Side-chain swaps in a minibinder against a phage gp6-like head-tail connector protein

The target, a phage gp6-like head-tail connector protein from Paenibacillaceae: MAILTSNELIGFYAEFASWEPSRLGPVILRANVYVEGQVTVPDPVPLELKLAVAMVVKDMAQDRRLSSTKQGDYQETFSYVSNDPKVEGILNKYRKNRGQKLWMI

The starting binder, 82 residues long: SHHVDMSRGAIRIYKKMWRERFEEMRELLKDDPKALKIVSEALKDVDSLKFDEKAEKIFLEIHSKMGQLVERLLEKIARENQ

Folding the sequences together gives this model.
């Protein structure tokens, strides 16, 4: 289940209203997967998580490493990490295993 | 510059989505009187958004107010994380 839809993205950042669905869809998918992999998503989805995904979409749309892929190897996939402290601040509230230590390992 | 889809169907979807988002912003920023004023004004803009020649201008005004609220929310989150 996706955190953010394209209509919701456009509600935060109107610039995406002019994007073709075939161009926008893959970026939104990547941003949703990136965040979903790091957080436990409450039901209903909180506004701040939707905003975090939107900010990741905007960052991914501007990331030349993703847009200049030579052959789509593992290095490209591994290399995307949000460096925006505002995004990290939101994600930290919902991180998987929040508050847990590596007590088992 | 941006070209916004302003069809009658798109406008209906934007209005419903924005009403929900601005109400959520009102709750998240309830201790920020300036944000509450922006929410009230934004909801009035949403009610004025119709399928007519003014639609694109009003859309951009709503977007601007959403941007102001987003900035205030992000500043609040940053303070809470310190």
């Amino acid at each position: 289940m996706a955190i953010l839809t394209s209509n919701e993205l456009i509600g935060f950042y109107a610039e995406f209203a002019s994007w073709e669905p075939s161009r926008l869809g893959p970026v939104i998918l990547r941003a949703n997967v990136y965040v979903e992999g790091q957080v436990t998503v409450p039901d209903p989805v909180p506004l701040e998580l939707k905003l975090a995904v939107a900010m990741v979409v905007k960052d991914m749309a501007q990331d030349r490493r993703l847009s200049s892929t030579k052959q789509g190897d593992y290095q490209e996939t591994f290399s995307y990490v949000s460096n925006d402290p505002k995004v990290e601040g939101i994600l930290n509230k919902y991180r998987k295993n929040r508050g847990q230590k590596l007590w088992m390992i | 510059s941006h070209h916004v889809d302003m069809s009658r169907g798109a406008i209906r979807i934007y209005k419903k989505m924005w009403r929900e988002r601005f109400e959520e912003m009102r709750e998240l920023l309830k201790d920020d009187p300036k944000a509450l004023k922006i929410v009230s004004e934004a909801l009035k803009d949403v009610d004025s958004l119709k399928f007519d020649e003014k639609a694109e201008k009003i859309f951009l005004e709503i977007h601007s107010k959403m941007g102001q609220l987003v900035e205030r929310l992000l500043e609040k989150i940053a303070r809470e994380n310190q």

The site was largely helical. Binder helix 1 lay against target N7, E8, I10, G11, F12 and L47. Binder helix 3 ran from target F12, Y13 and A14 across L51 and M55 to G89 and I90. All structures and outcomes described here come from computation, not from measurement. Each step made one or more swaps in the baseline, the best binder up to that point.

The first step paired I13V with L74H, and the complex was predicted to be far looser than with the baseline. Binder I13 had touched target N7, while binder L74 had rested against target L51, M55 and K86. The variant could not be placed reliably on the target. A polar histidine may suit that mostly greasy patch poorly, but this step could not separate the two swaps.

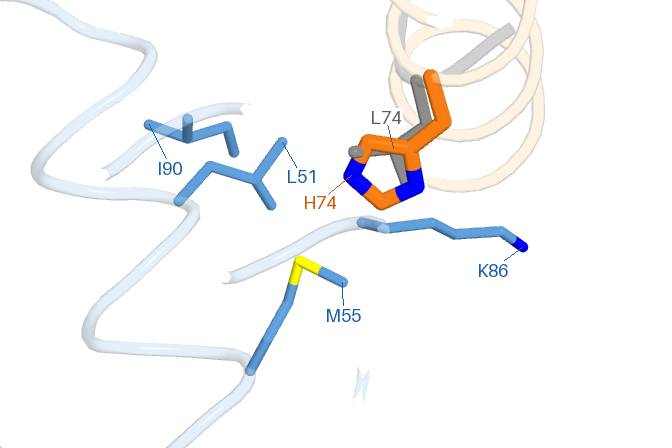
L74H near target L51, M55, K86 and I90, with the variant laid onto the earlier pose, the old side chain gray, the new one orange and target residues blue. The close-ups each come from a single predicted structure, whose polar contacts are dashed; a bond that most other predictions lack is treated as absent in the text.

Set against the baseline, G67Q with V70I was predicted to outperform it by a wide margin. In helix 3, binder G67 had made no lasting contact, whereas glutamine hydrogen-bonded to the backbone of target F12 and lay against Y13. Isoleucine kept valine's contacts with target F12 and L51 while adding a carbon. The new bond, fuller packing or a steadier helix without glycine could each have helped. Both swaps were carried forward as the new baseline.

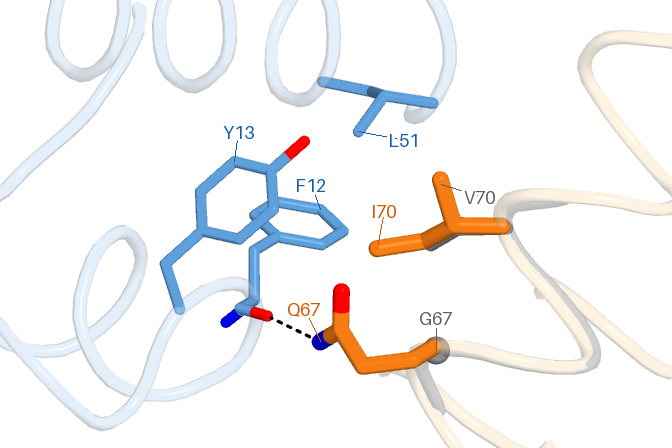
G67Q and V70I beside target F12, Y13 and L51.

Were the binder to take on L74N, the expected result would be a large loss of binding. No dependable pose emerged. Asparagine is shorter and more polar than leucine, so it probably could not replace the packing against target L51, M55 and K86.

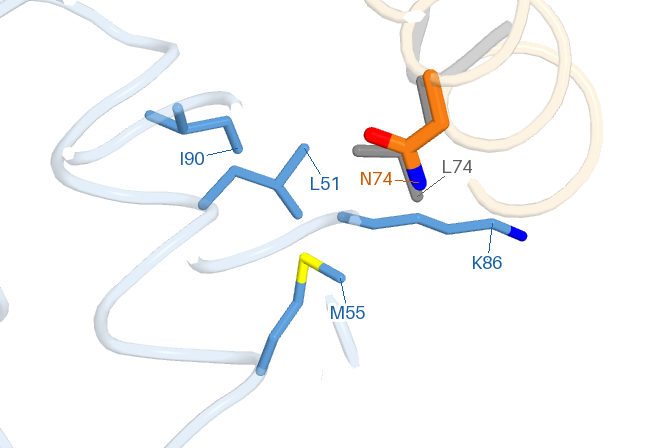
L74N, laid onto the earlier pose, near target L51, M55, K86 and I90.

Carrying F59Y, the binder was greatly impaired in predicted binding. Tyrosine kept this helix 3 position in contact with target A14 and added a hydrogen bond to its backbone. Elsewhere, binder M17 shifted from target G11 to N7, and binder R21 lost its salt bridge to target E8. Accommodating the hydroxyl may have cost more than the new bond returned.

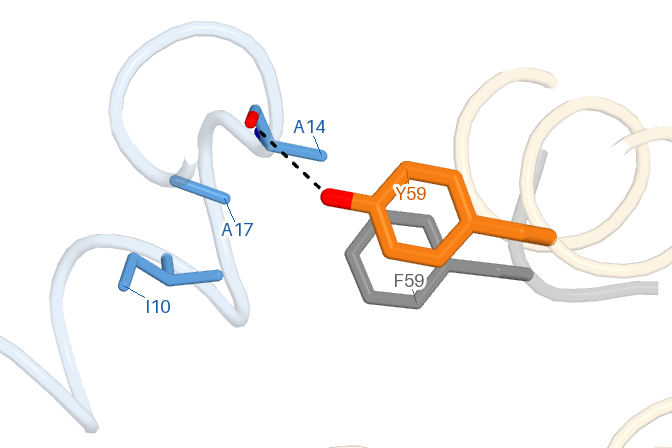
F59Y beside target I10, A14 and A17.

With I13V alone, the complex was predicted to be looser than with the baseline. Valine still reached target N7 from helix 1, although binder I77 lost touch with target E48. The smaller side chain may have packed less fully, but the contacts offered no clear explanation.

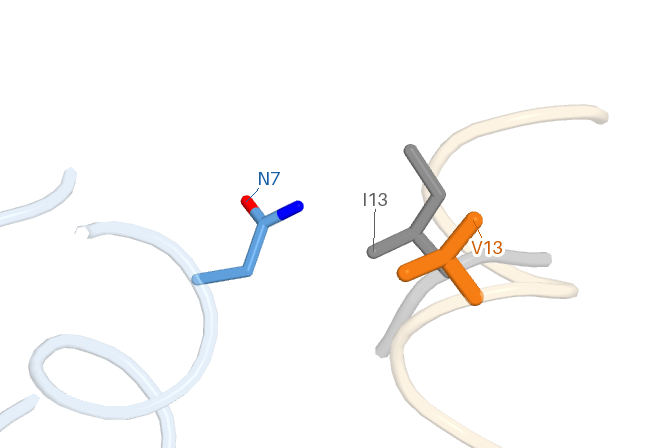
I13V beside target N7.

The next swap, I77Y, was computed to fall far short of the baseline. Like isoleucine, tyrosine lay against target E48 and I90, and it also hydrogen-bonded to E48. One turn along helix 3, however, binder N81 lost its bond to the backbone of target G89. The larger ring may have displaced the end of the helix.

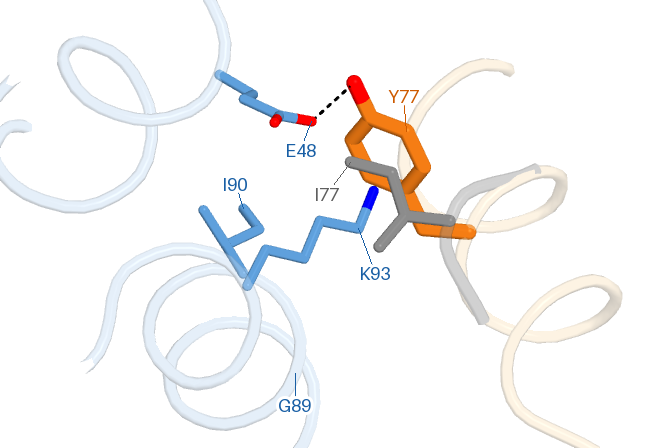
I77Y among target E48, G89, I90 and K93.

For H63L, the predicted result was a large loss of binding. From helix 3, histidine had nestled against target Y13 and A14 and hydrogen-bonded to the A14 backbone. The leucine variant had no reliable placement. Its side chain can neither form that bond nor copy the flat ring, and either difference could have mattered.

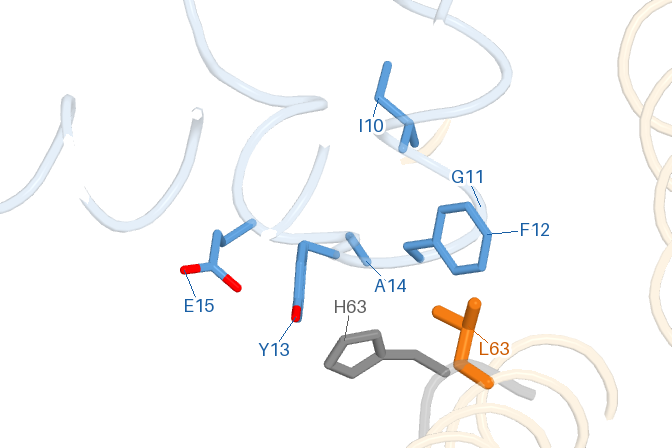
H63L beside the target stretch from I10 to E15.

Bearing M66F, the binder was much weaker than the baseline in modelled binding. Phenylalanine kept methionine's contact with target F12 and also reached L47. Along the same helix, binder H63 gained a bond to the target F12 backbone, and binder I77 met target G89. Yet binder I13, Y14 and M17 lost their respective contacts with target N7, I10 and G11, suggesting that the rigid ring levered helix 1 away.

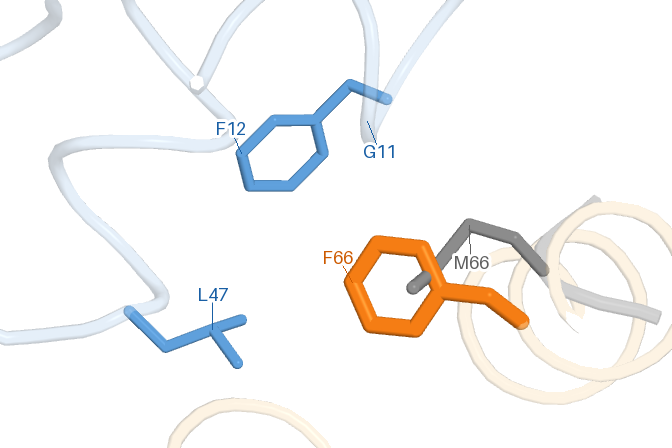
M66F beside target G11, F12 and L47.

With L28Y and M66E together, the complex was expected to be far looser than with the baseline. Binder L28 in helix 1 had covered target L47, and binder M66 had covered target F12. No trustworthy arrangement was found for the variant. A charge against the aromatic ring was one plausible cause and tyrosine's bulk another.

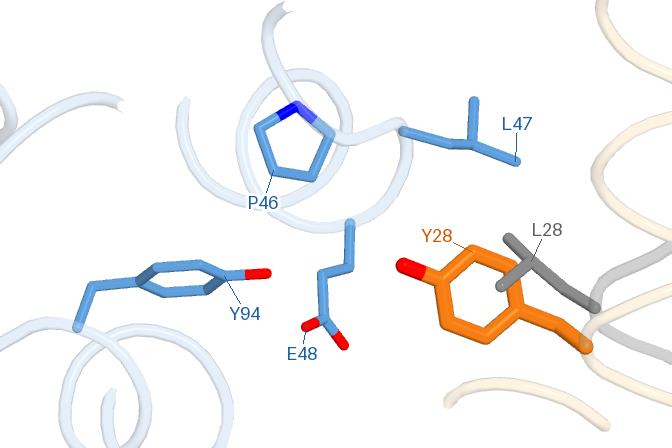
L28Y near target P46, L47, E48 and Y94.

Compared with the baseline, L74Q was predicted to do far worse, and its pose was uncertain. Glutamine reaches farther than asparagine, yet it too was a poor substitute against target L51, M55 and K86. This suggested that extra length could not make up for a polar tip.

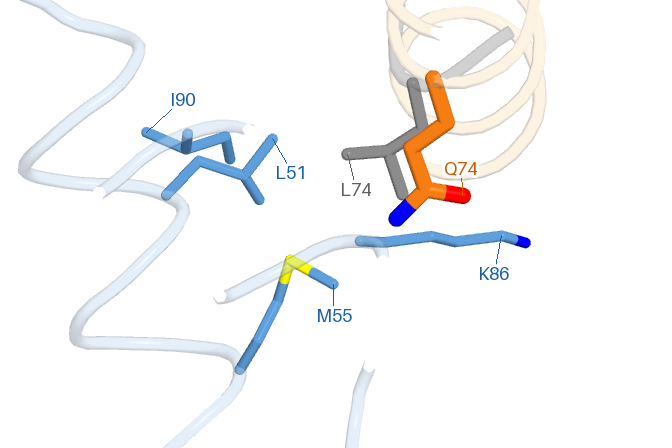
L74Q, laid onto the earlier pose, near target L51, M55, K86 and I90.

Were the binder to adopt M17H and L74E, the computed result would be a steep drop in binding. Binder M17 had lain against target G11, and the variant found no well-defined pose. Glutamate at position 74 would bring a charge to target L51 and M55, a cost that nearby K86 might not offset. The histidine's share remained unknown.

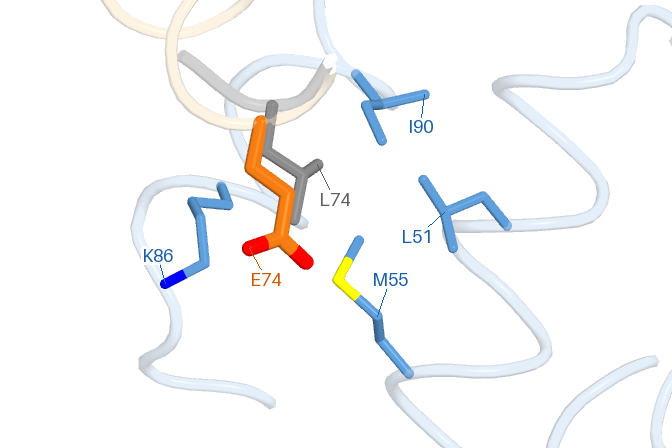
L74E near target L51, M55, K86 and I90.

Carrying F59W and L74V, the binder was severely impaired in predicted binding and could not be positioned with confidence. Both swaps kept hydrophobic character but changed size. Tryptophan may have crowded target A14, or valine may have fallen short of target L51 and M55. Neither was tested alone.

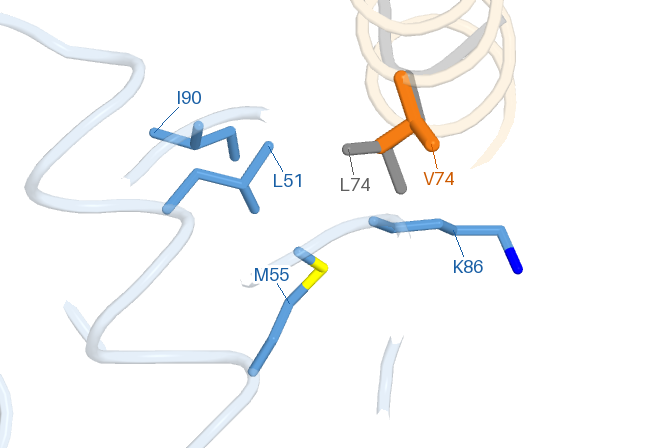
L74V near target L51, M55, K86 and I90.

The complex formed with E80L was predicted to be far looser than with the baseline. Near the end of helix 3, binder E80 had only grazed target K93, and leucine made no consistent contact. Binder M17 gained contacts with target N7 and I10, while binder R21 lost its salt bridge to target E8. A lost attraction to the lysine may have contributed, but the contacts did not explain so large an effect.

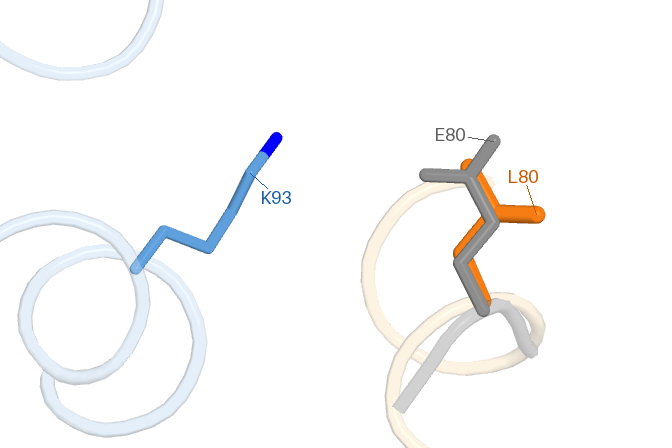
E80L near target K93.

Set against the baseline, R21Q was predicted to outperform it. In helix 1, arginine had formed the salt bridge to target E8 and touched F12, but it also sat near the positive charge of target K50. Glutamine hydrogen-bonded to the target E8 backbone and fitted against G11, F12 and L47, while binder M17 picked up target N7. Less repulsion and closer packing probably outweighed the lost bridge. R21Q joined G67Q and V70I in the baseline.

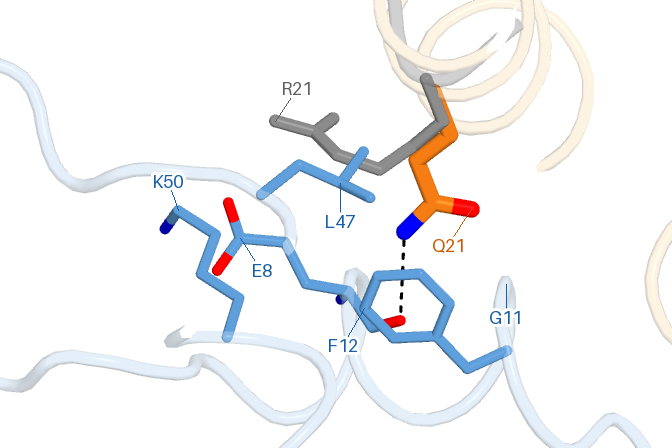
R21Q among target E8, G11, F12, L47 and K50.

For D52S, the expected result was essentially no change in binding. This binder loop position made no persistent contact with the target as either aspartate or serine, which probably explained its tolerance. The swap was not kept.

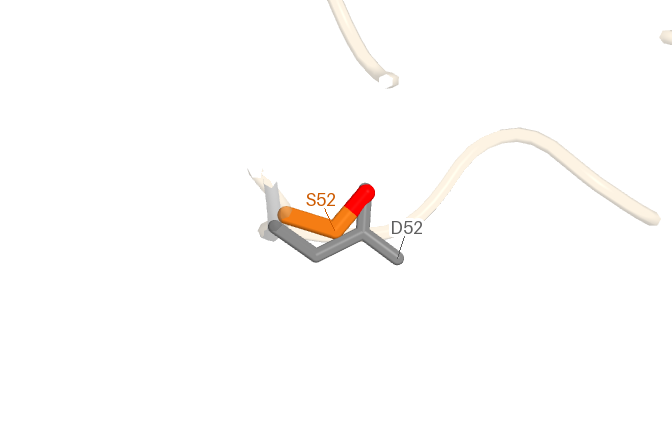
D52S, with no target residue close enough to be drawn.

Bearing H2Y and V4Y, the binder was about unchanged in predicted binding. In its N-terminal loop, H2 had brushed target S18 and V4 had touched target A17. Binder Y2 now lay against target A14 and E15, and binder Y4 against target A14 and A17. Binder L28 also reached target E48, and binder H63 bonded to the target I10 backbone. In exchange, binder I13 left target N7, binder M17 left target G11, and binder Q21 lost its bond to target E8. Gains and losses apparently cancelled, and the baseline stood.

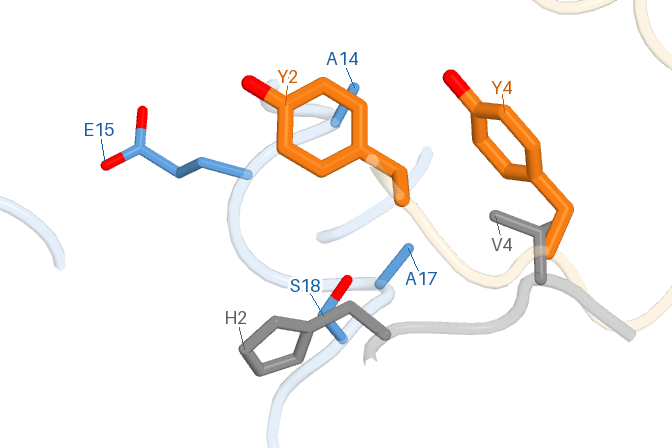
H2Y and V4Y near target A14, E15, A17 and S18, with the old binder laid onto the new pose.

The best design overall carried R21Q, G67Q and V70I. Its interface was modelled with confidence, and it was predicted to bind far better than the starting binder.

Its sequence: SHHVDMSRGAIRIYKKMWREQFEEMRELLKDDPKALKIVSEALKDVDSLKFDEKAEKIFLEIHSKMQQLIERLLEKIARENQ

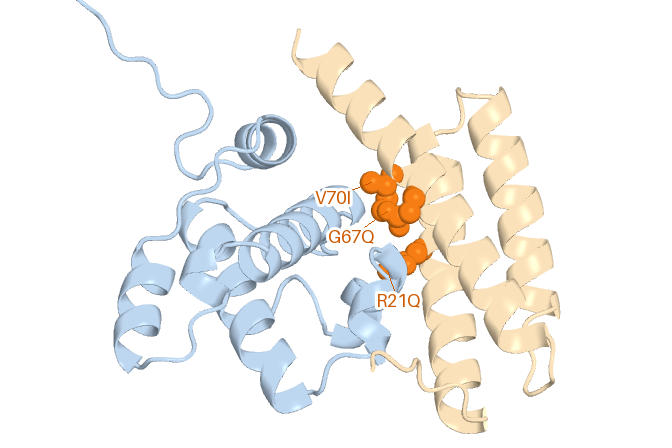
The whole final complex, with the target pale blue, the binder pale orange and the side chains changed by R21Q, G67Q and V70I as orange spheres.

The predictions favored a binder that covered target F12, L47, L51, M55 and I90 with well-fitted nonpolar side chains: methionine at binder position 66, isoleucine at 70 and 77, and leucine at 74. Every variant that replaced L74 fared far worse, although only asparagine and glutamine were tested alone. Toward the other end of the site, isoleucine was preferred to valine at 13, and phenylalanine to tyrosine at 59.

Around that packing, the predictions favored polar side chains that reached the target's backbone: binder Q21 to target E8, binder H63 to target A14, and binder Q67, whose gain was seen only together with I70, to target F12. They also favored keeping binder E80, while the loop swaps at 2, 4 and 52 made little difference. They disfavored polar groups at 74, aromatic bulk at 66 and 77, leucine at 63 and, by inference, a positive charge beside target K50. Added contacts brought no predicted benefit in the variants that gave up packing or bonds elsewhere along the interface.